# Side-chain replacements in a minibinder against RimI

The target was the bacterial ribosomal protein S18 acetylase RimI.

Target sequence: MHQIRISPMSINDHAAAMALWQNTPGIGLSAADEAKAMQSYLQRNPDLSQCAWANELLVGTVLAGHDGRRGYLHHLCVRDDFRHRGVGRRMITGALEGLAALGLEKAHAFLFTDNETGRKFWDRIGWTWRTDIGVVSVTIEEALK

Starting binder sequence: QDVTLKELLSLAKEKGIEEEFSQYGKKITLEDLKLVIQRRKQRLESGEISSEEDYRNHDLYVEIYREALEIKKKR

The predicted pose of the binder on its target:
Amino acid sequence: MHQIRISPMSINDHAAAMALWQNTPGIGLSAADEAKAMQSYLQRNPDLSQCAWANELLVGTVLAGHDGRRGYLHHLCVRDDFRHRGVGRRMITGALEGLAALGLEKAHAFLFTDNETGRKFWDRIGWTWRTDIGVVSVTIEEALK
Amino acid sequence: QDVTLKELLSLAKEKGIEEEFSQYGKKITLEDLKLVIQRRKQRLESGEISSEEDYRNHDLYVEIYREALEIKKKR
């Protein structure tokens, strides 16, 4: 029996989450994913990020947070041997329910442009690929030199 | 060279818990088993699981992990 349980992510889940992310193509890891940064992120965004469990094995994640205007999802992944069972959709629903309870009406996810697998997933669950906006970025320290 | 899934299932069969291991899917690795053991320990410490069978199965997981490490070291 492969029952999957979805629950909010806690900092105690970080080691398992890192192992999953390191083994998942398309997940970009940075200093933001280290333990201290993750603890701050989860404390600022309580009960939004979700984990999926097959008993004690972590089989999926999604990070979720907001800036008071929009929700943002990151690091959506499901182990390949647990895909196509609705796990990703269930975790996203949990995150969206939390964002809606905070009064947020819209959420975004960012995808690398060559992540065709991720784009197909989001299309399948009804999220919109935007072509009318772009993202501009800067490293804050370098801009303030 | 890492331990194969077949080897892990064989060790679990020797301990009488192969069916429990099958619940982790078809790609569990030694690293996954280490994380599973850590998670079970947390659940035992919090009281989320607490039966004598839960403690006994935890010991079996640890034994499987140790034996799998010995197999890996000899490669």

All structures and outcomes described here were predicted by computation, and none was tested experimentally.

## Around the target's Asn55–Leu57 segment

Replacing arginine 39 with alanine, in the binder's third helix, was predicted to make it less potent than the starting design, which remained the incumbent. Arg39 had formed a salt bridge with target Asp13 and lain against target Trp53 and Glu56, whereas alanine reached only Glu56. The lost contacts apparently outweighed any relief from removing a positive charge near target Arg5.

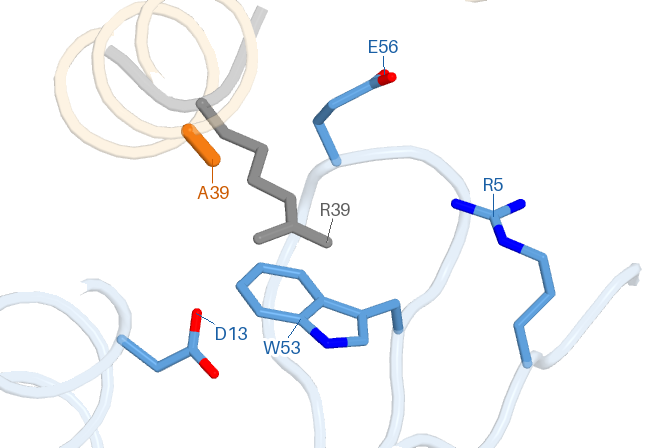
Arginine 39 to alanine beside target Arg5, Asp13, Trp53 and Glu56, with the old side chain in gray, the new in orange and target residues in blue. Only one of the repeated predictions is pictured each time, with dashes for its possible hydrogen bonds; only those that persist from model to model count as bonds in the text.

Tyrosine 24 to tryptophan, in the second helix, was computed to be negative for binding relative to the incumbent. Tyrosine had rested against target Asn55, Glu56 and Leu57, hydrogen bonding to Glu56. Tryptophan kept only Leu57 of these and bonded to the backbone of target Ala54. Neighbouring contacts shifted too, suggesting that the larger ring fitted awkwardly.

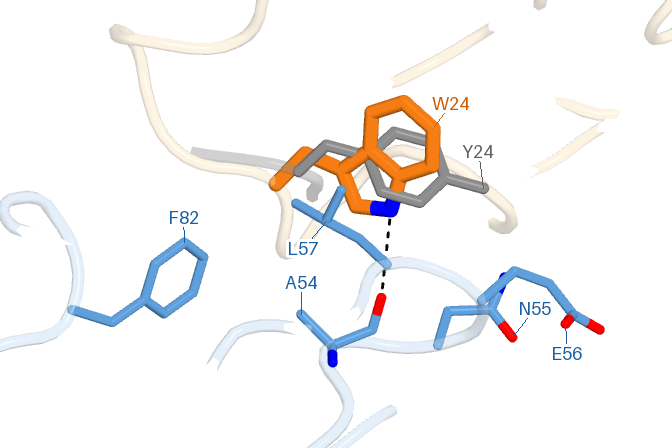
Tyrosine 24 to tryptophan, with target Ala54 through Leu57 and Phe82.

For arginine 40 to lysine, in the third helix, the prediction was that binding rose, and this variant became the incumbent. Lysine still touched target Glu56 but lacked arginine's salt bridge to it. Meanwhile, binder Ser22 gained a hydrogen bond to target His2, Tyr24 switched its bond to target Asn55, and Leu35 reached target Ala19. The benefit may have come from this resettling, since the local contact did not explain it.

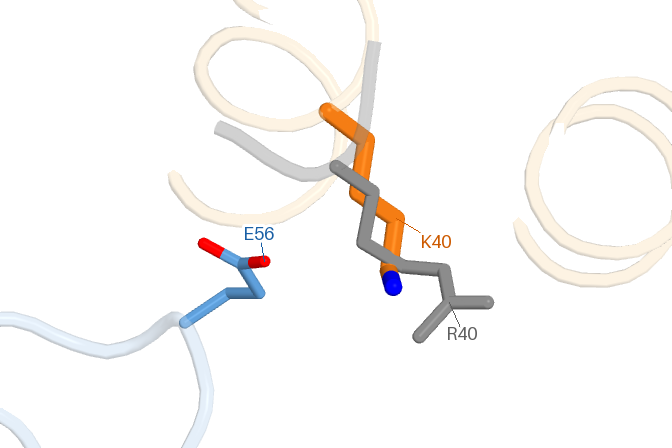
Arginine 40 to lysine, with target Glu56.

In the valine 36 to aspartate variant, the binder's modelled hold on the target was weaker. This third-helix valine had nestled against target Glu56 and Leu57. Aspartate hydrogen bonded to the backbone of both, but probably paid for giving up hydrophobic contact with the leucine and placing a negative charge beside the glutamate.

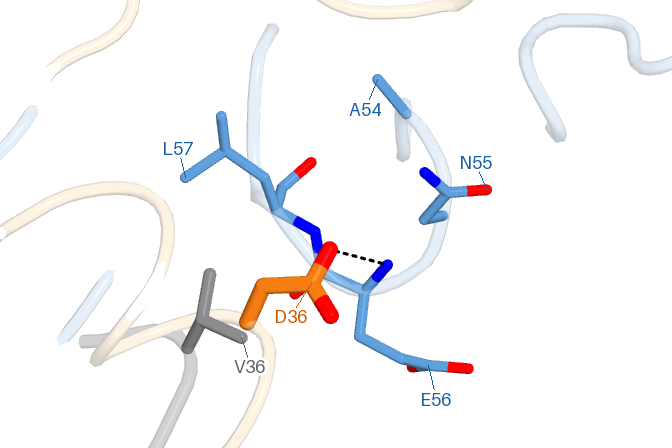
Valine 36 to aspartate, with target Ala54 through Leu57.

## The helical alanines and the rim of Leu57

The leucine 35 to phenylalanine variant was expected to bind about as strongly as the incumbent and was not retained. From the third helix, leucine had touched target Ala19, while phenylalanine spread across Ala15, Ala16 and Ala19. This patch of target helix seemingly accommodated a larger hydrophobic group without rewarding it.

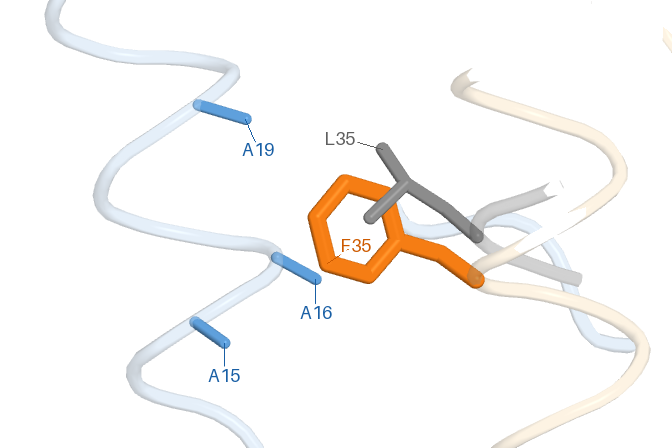
Leucine 35 to phenylalanine, with target Ala15, Ala16 and Ala19.

Tyrosine 24 to phenylalanine left the binder's predicted potency about the same, and the incumbent stood. The ring still lay against target Asn55 and Leu57, although the hydroxyl's hydrogen bond to Asn55 was gone. The hydroxyl thus appeared dispensable, perhaps partly because binder Tyr61 now bonded to Asn55.

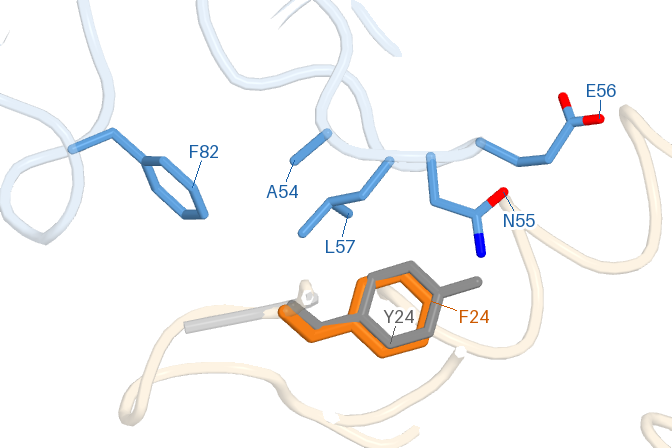
Tyrosine 24 to phenylalanine, with target Ala54 through Leu57 and Phe82.

Tyrosine 24 to asparagine had a negative computed effect on binding. Asparagine preserved the hydrogen bond to target Asn55 but no longer reached Leu57. Together with the phenylalanine and tryptophan results, this suggested that a six-membered aromatic ring spanning both residues mattered more than the polar bond.

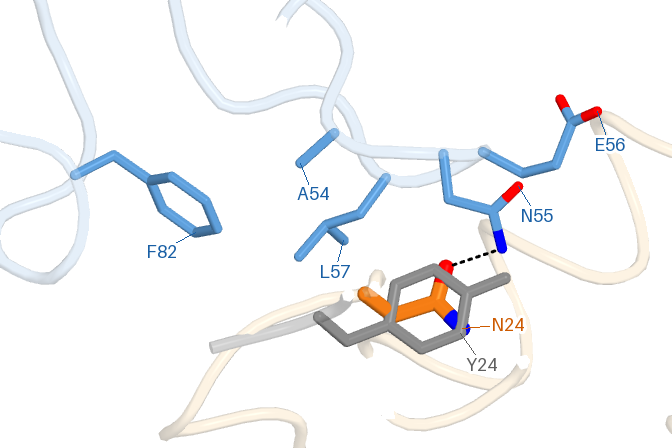
Tyrosine 24 to asparagine, with target Ala54 through Leu57 and Phe82.

## Near target His2 and Glu56

With glutamine 23 to alanine and isoleucine 28 to leucine together, predicted binding went up, and both replacements entered the incumbent. In the second helix, Gln23 had touched target His2 and Asn55, whereas alanine kept only His2. In the following loop, Ile28 had grazed target Arg79 and Asp81, and leucine grazed Leu57 and Arg79. New backbone hydrogen bonds joined binder Glu20 to target Asn55 and binder Lys26 to target Asp81. A smaller residue 23 may have allowed closer seating, but neither replacement could be credited separately.

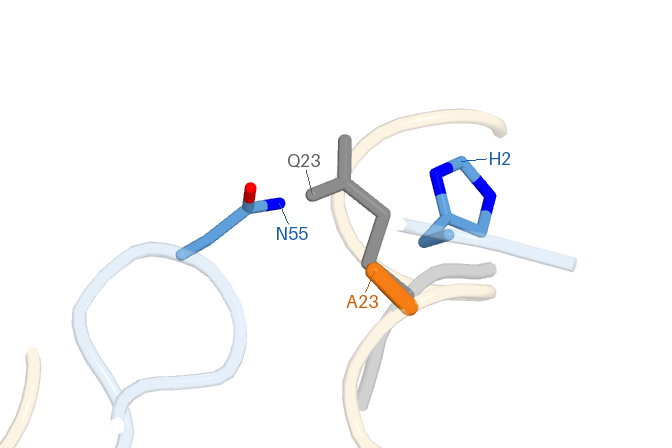
Glutamine 23 to alanine, with target His2 and Asn55.

When alanine 23 to tyrosine was combined with aspartate 32 to glycine, the predicted hold was far weaker. The variant could not be placed reliably on the target, leaving its contacts unknown. Binder Asp32 had formed a salt bridge with target Arg79 and touched Leu57. Glycine could offer neither side-chain interaction and might have loosened the third helix, while tyrosine might have been too bulky beside target His2.

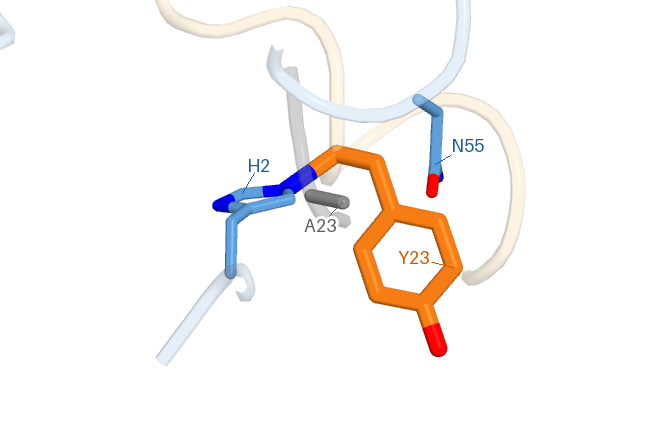
Alanine 23 to tyrosine, with target His2 and Asn55.

The alanine 23 to leucine variant was modelled as a weaker binder than the incumbent. Leucine leaned on target Asn55 instead of His2, and the hydrogen bonds from binder Ser22 to His2 and from binder Glu20 to Asn55 disappeared. This single replacement supported the inference that position 23 had little room for bulk.

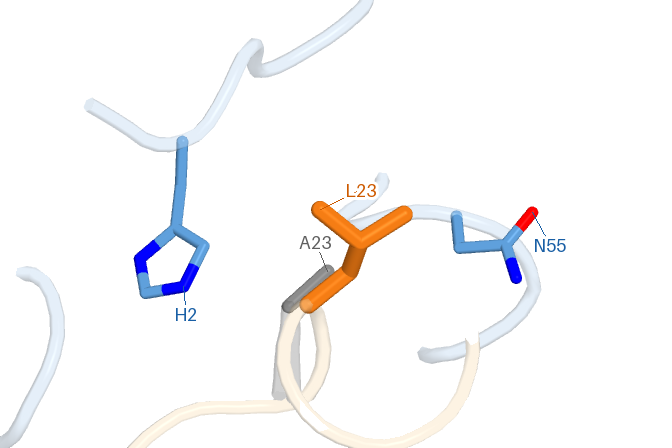
Alanine 23 to leucine, with target His2 and Asn55.

Lysine 40 to arginine with arginine 43 to phenylalanine rendered the binder far less potent in the prediction. Both third-helix residues had contacted target Glu56, Arg43 through a salt bridge, and the variant yielded no trustworthy bound arrangement. Arginine at 40 had been only moderately unfavorable earlier, so losing the charge at 43 was the likelier main cause, although it was not isolated.

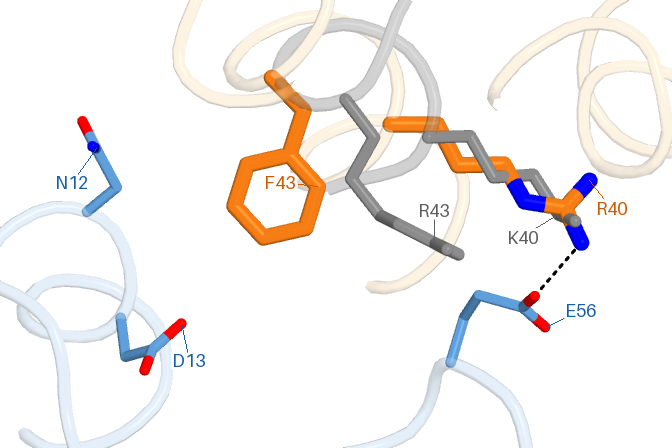
Arginine 43 to phenylalanine and lysine 40 to arginine, with target Asn12, Asp13 and Glu56.

## The target's Arg79–Asp81 loop and the interface margins

The computed effect of lysine 27 to tyrosine was strongly negative for binding. From the binder's loop, Lys27 had formed a salt bridge with target Asp80 and backbone hydrogen bonds with target Arg79 and Asp81. Tyrosine retained only the interactions with Asp81. A neutral ring was apparently a poor substitute for a flexible cation against these acidic residues.

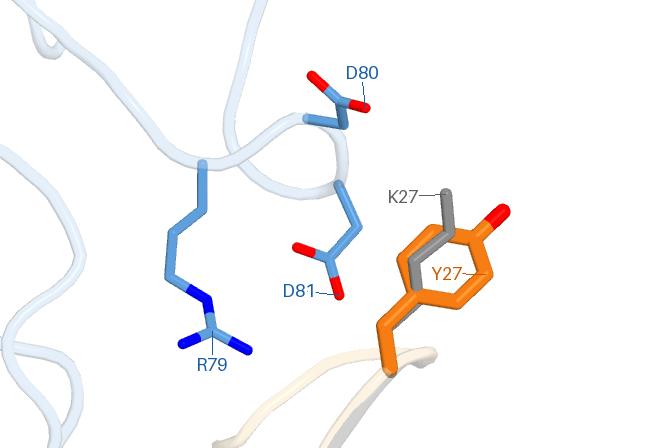
Lysine 27 to tyrosine, with target Arg79, Asp80 and Asp81.

For glutamate 20 to lysine together with lysine 27 to tyrosine, predicted binding fell steeply. In the second helix, position 20 lost its backbone bond to target Asn55 and merely brushed that residue. Tyr27 kept the backbone bonds to target Arg79 and Asp81 but again lacked the Asp80 salt bridge, reinforcing the case for that charge pair. The separate effect of Lys20 remained unknown.

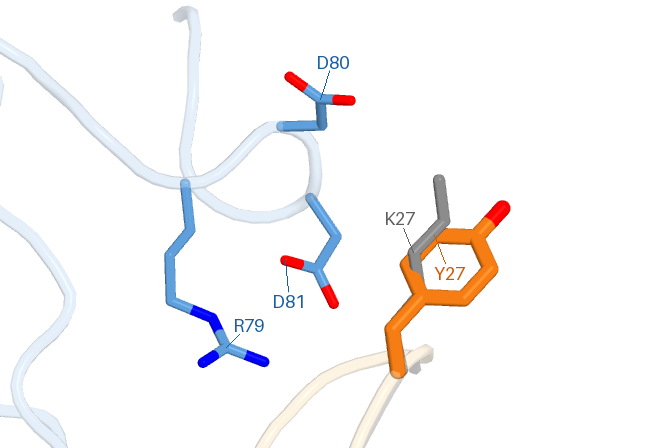
Lysine 27 to tyrosine in the variant also carrying Lys20, with target Arg79, Asp80 and Asp81.

In the variant combining glutamate 19 to glutamine with leucine 28 to isoleucine, the expected hold was much weaker. Glu19, in the second helix, had touched target His2, but glutamine made no persistent contact, and binder Ser22 lost its bond to His2. Isoleucine still skimmed target Arg79 but no longer Leu57. These modest changes did not fully explain so large a decline or assign it to either replacement.

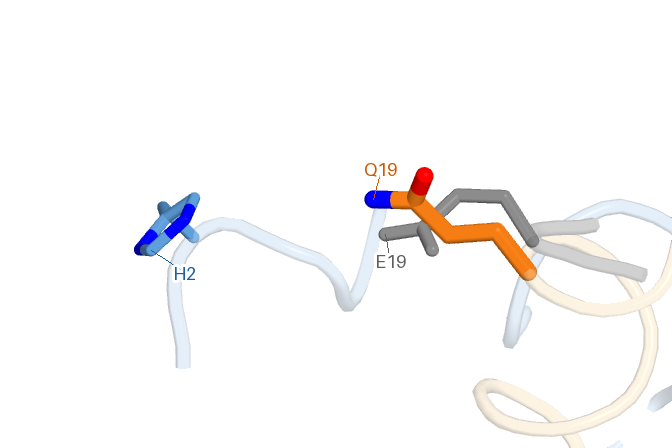
Glutamate 19 to glutamine, with target His2.

The variant carrying tyrosine 24 to phenylalanine and leucine 35 to glutamine was predicted to bind more weakly than the incumbent. Phenylalanine preserved tyrosine's contacts with target Ala54, Asn55 and Leu57. Glutamine settled against target Ala16, where leucine had only lightly met Ala16 and Ala19. Because Phe24 had been neutral in an earlier background, suspicion fell on a polar amide facing this nonpolar patch.

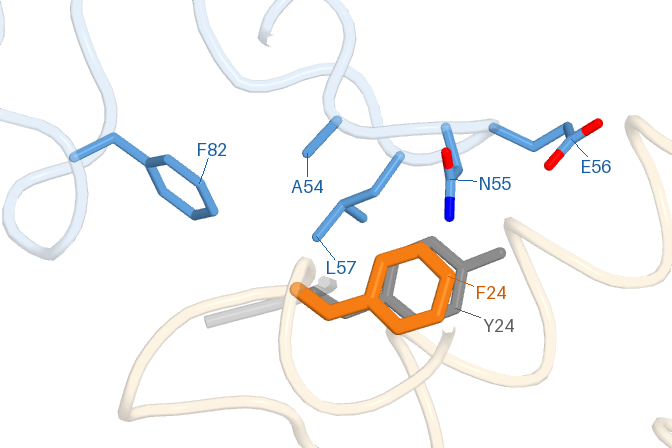
Tyrosine 24 to phenylalanine in the variant also carrying Gln35, with target Ala54 through Leu57 and Phe82.

Tyrosine 24 to phenylalanine paired with glutamate 31 to glutamine was predicted to make the binder more potent, and both were retained. Phe24 stayed against target Asn55 and Leu57 but left Ala54. In the third helix, Gln31 grazed target Ala19, whereas glutamate had made no lasting contact. Binder Gln42 gained a hydrogen bond to the backbone of target Asn12, while Glu20 lost its bond to target Asn55. Removing a charge near the alanine patch may have helped, but Gln31 was never examined alone.

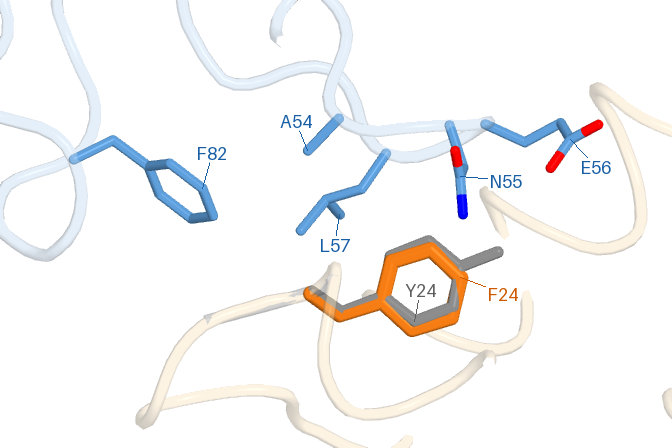
Tyrosine 24 to phenylalanine in the variant also carrying Gln31, with target Ala54 through Leu57 and Phe82.

## What RimI asks of a binder

This last variant was the best overall, with a confidently modelled interface and predicted binding far better than at the start. It differed from the starting design by Ala23, Phe24, Leu28, Gln31 and Lys40.

Final binder sequence: QDVTLKELLSLAKEKGIEEEFSAFGKKLTLQDLKLVIQRKKQRLESGEISSEEDYRNHDLYVEIYREALEIKKKR

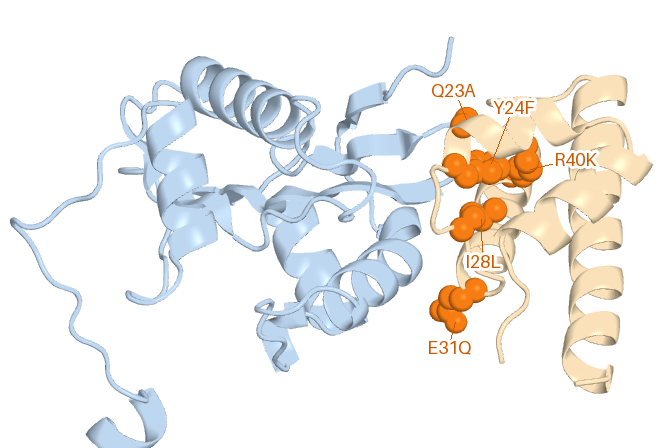
The final complex, with the target in pale blue, the binder in pale orange and side chains that differ from the start as orange spheres.

The predictions favored a hydrophobic centre on target Leu57, formed by phenylalanine or tyrosine at binder position 24 and valine at 36, with Leu28 alongside. Around it they favored complementary charges, most clearly binder Lys27 against target Asp80 and binder Arg39 against target Asp13. Lysine was preferred to arginine at 40, and in the final model both Lys40 and Arg43 formed salt bridges with target Glu56. Support for binder Arg43, and for binder Asp32 against target Arg79, came only from paired replacements, as did that for Glu19, Leu28 and Gln31.

At the margins, the predictions favored a small residue at 23 beside target His2 and, less certainly, a nonpolar one at 35 over the target's alanines. They disfavored bulk at 23, tryptophan or asparagine at 24, aspartate at 36 and loss of the positive side chains at 27 and 39. Hydrogen bonds did not appear to compensate for lost hydrophobic contact with target Leu57.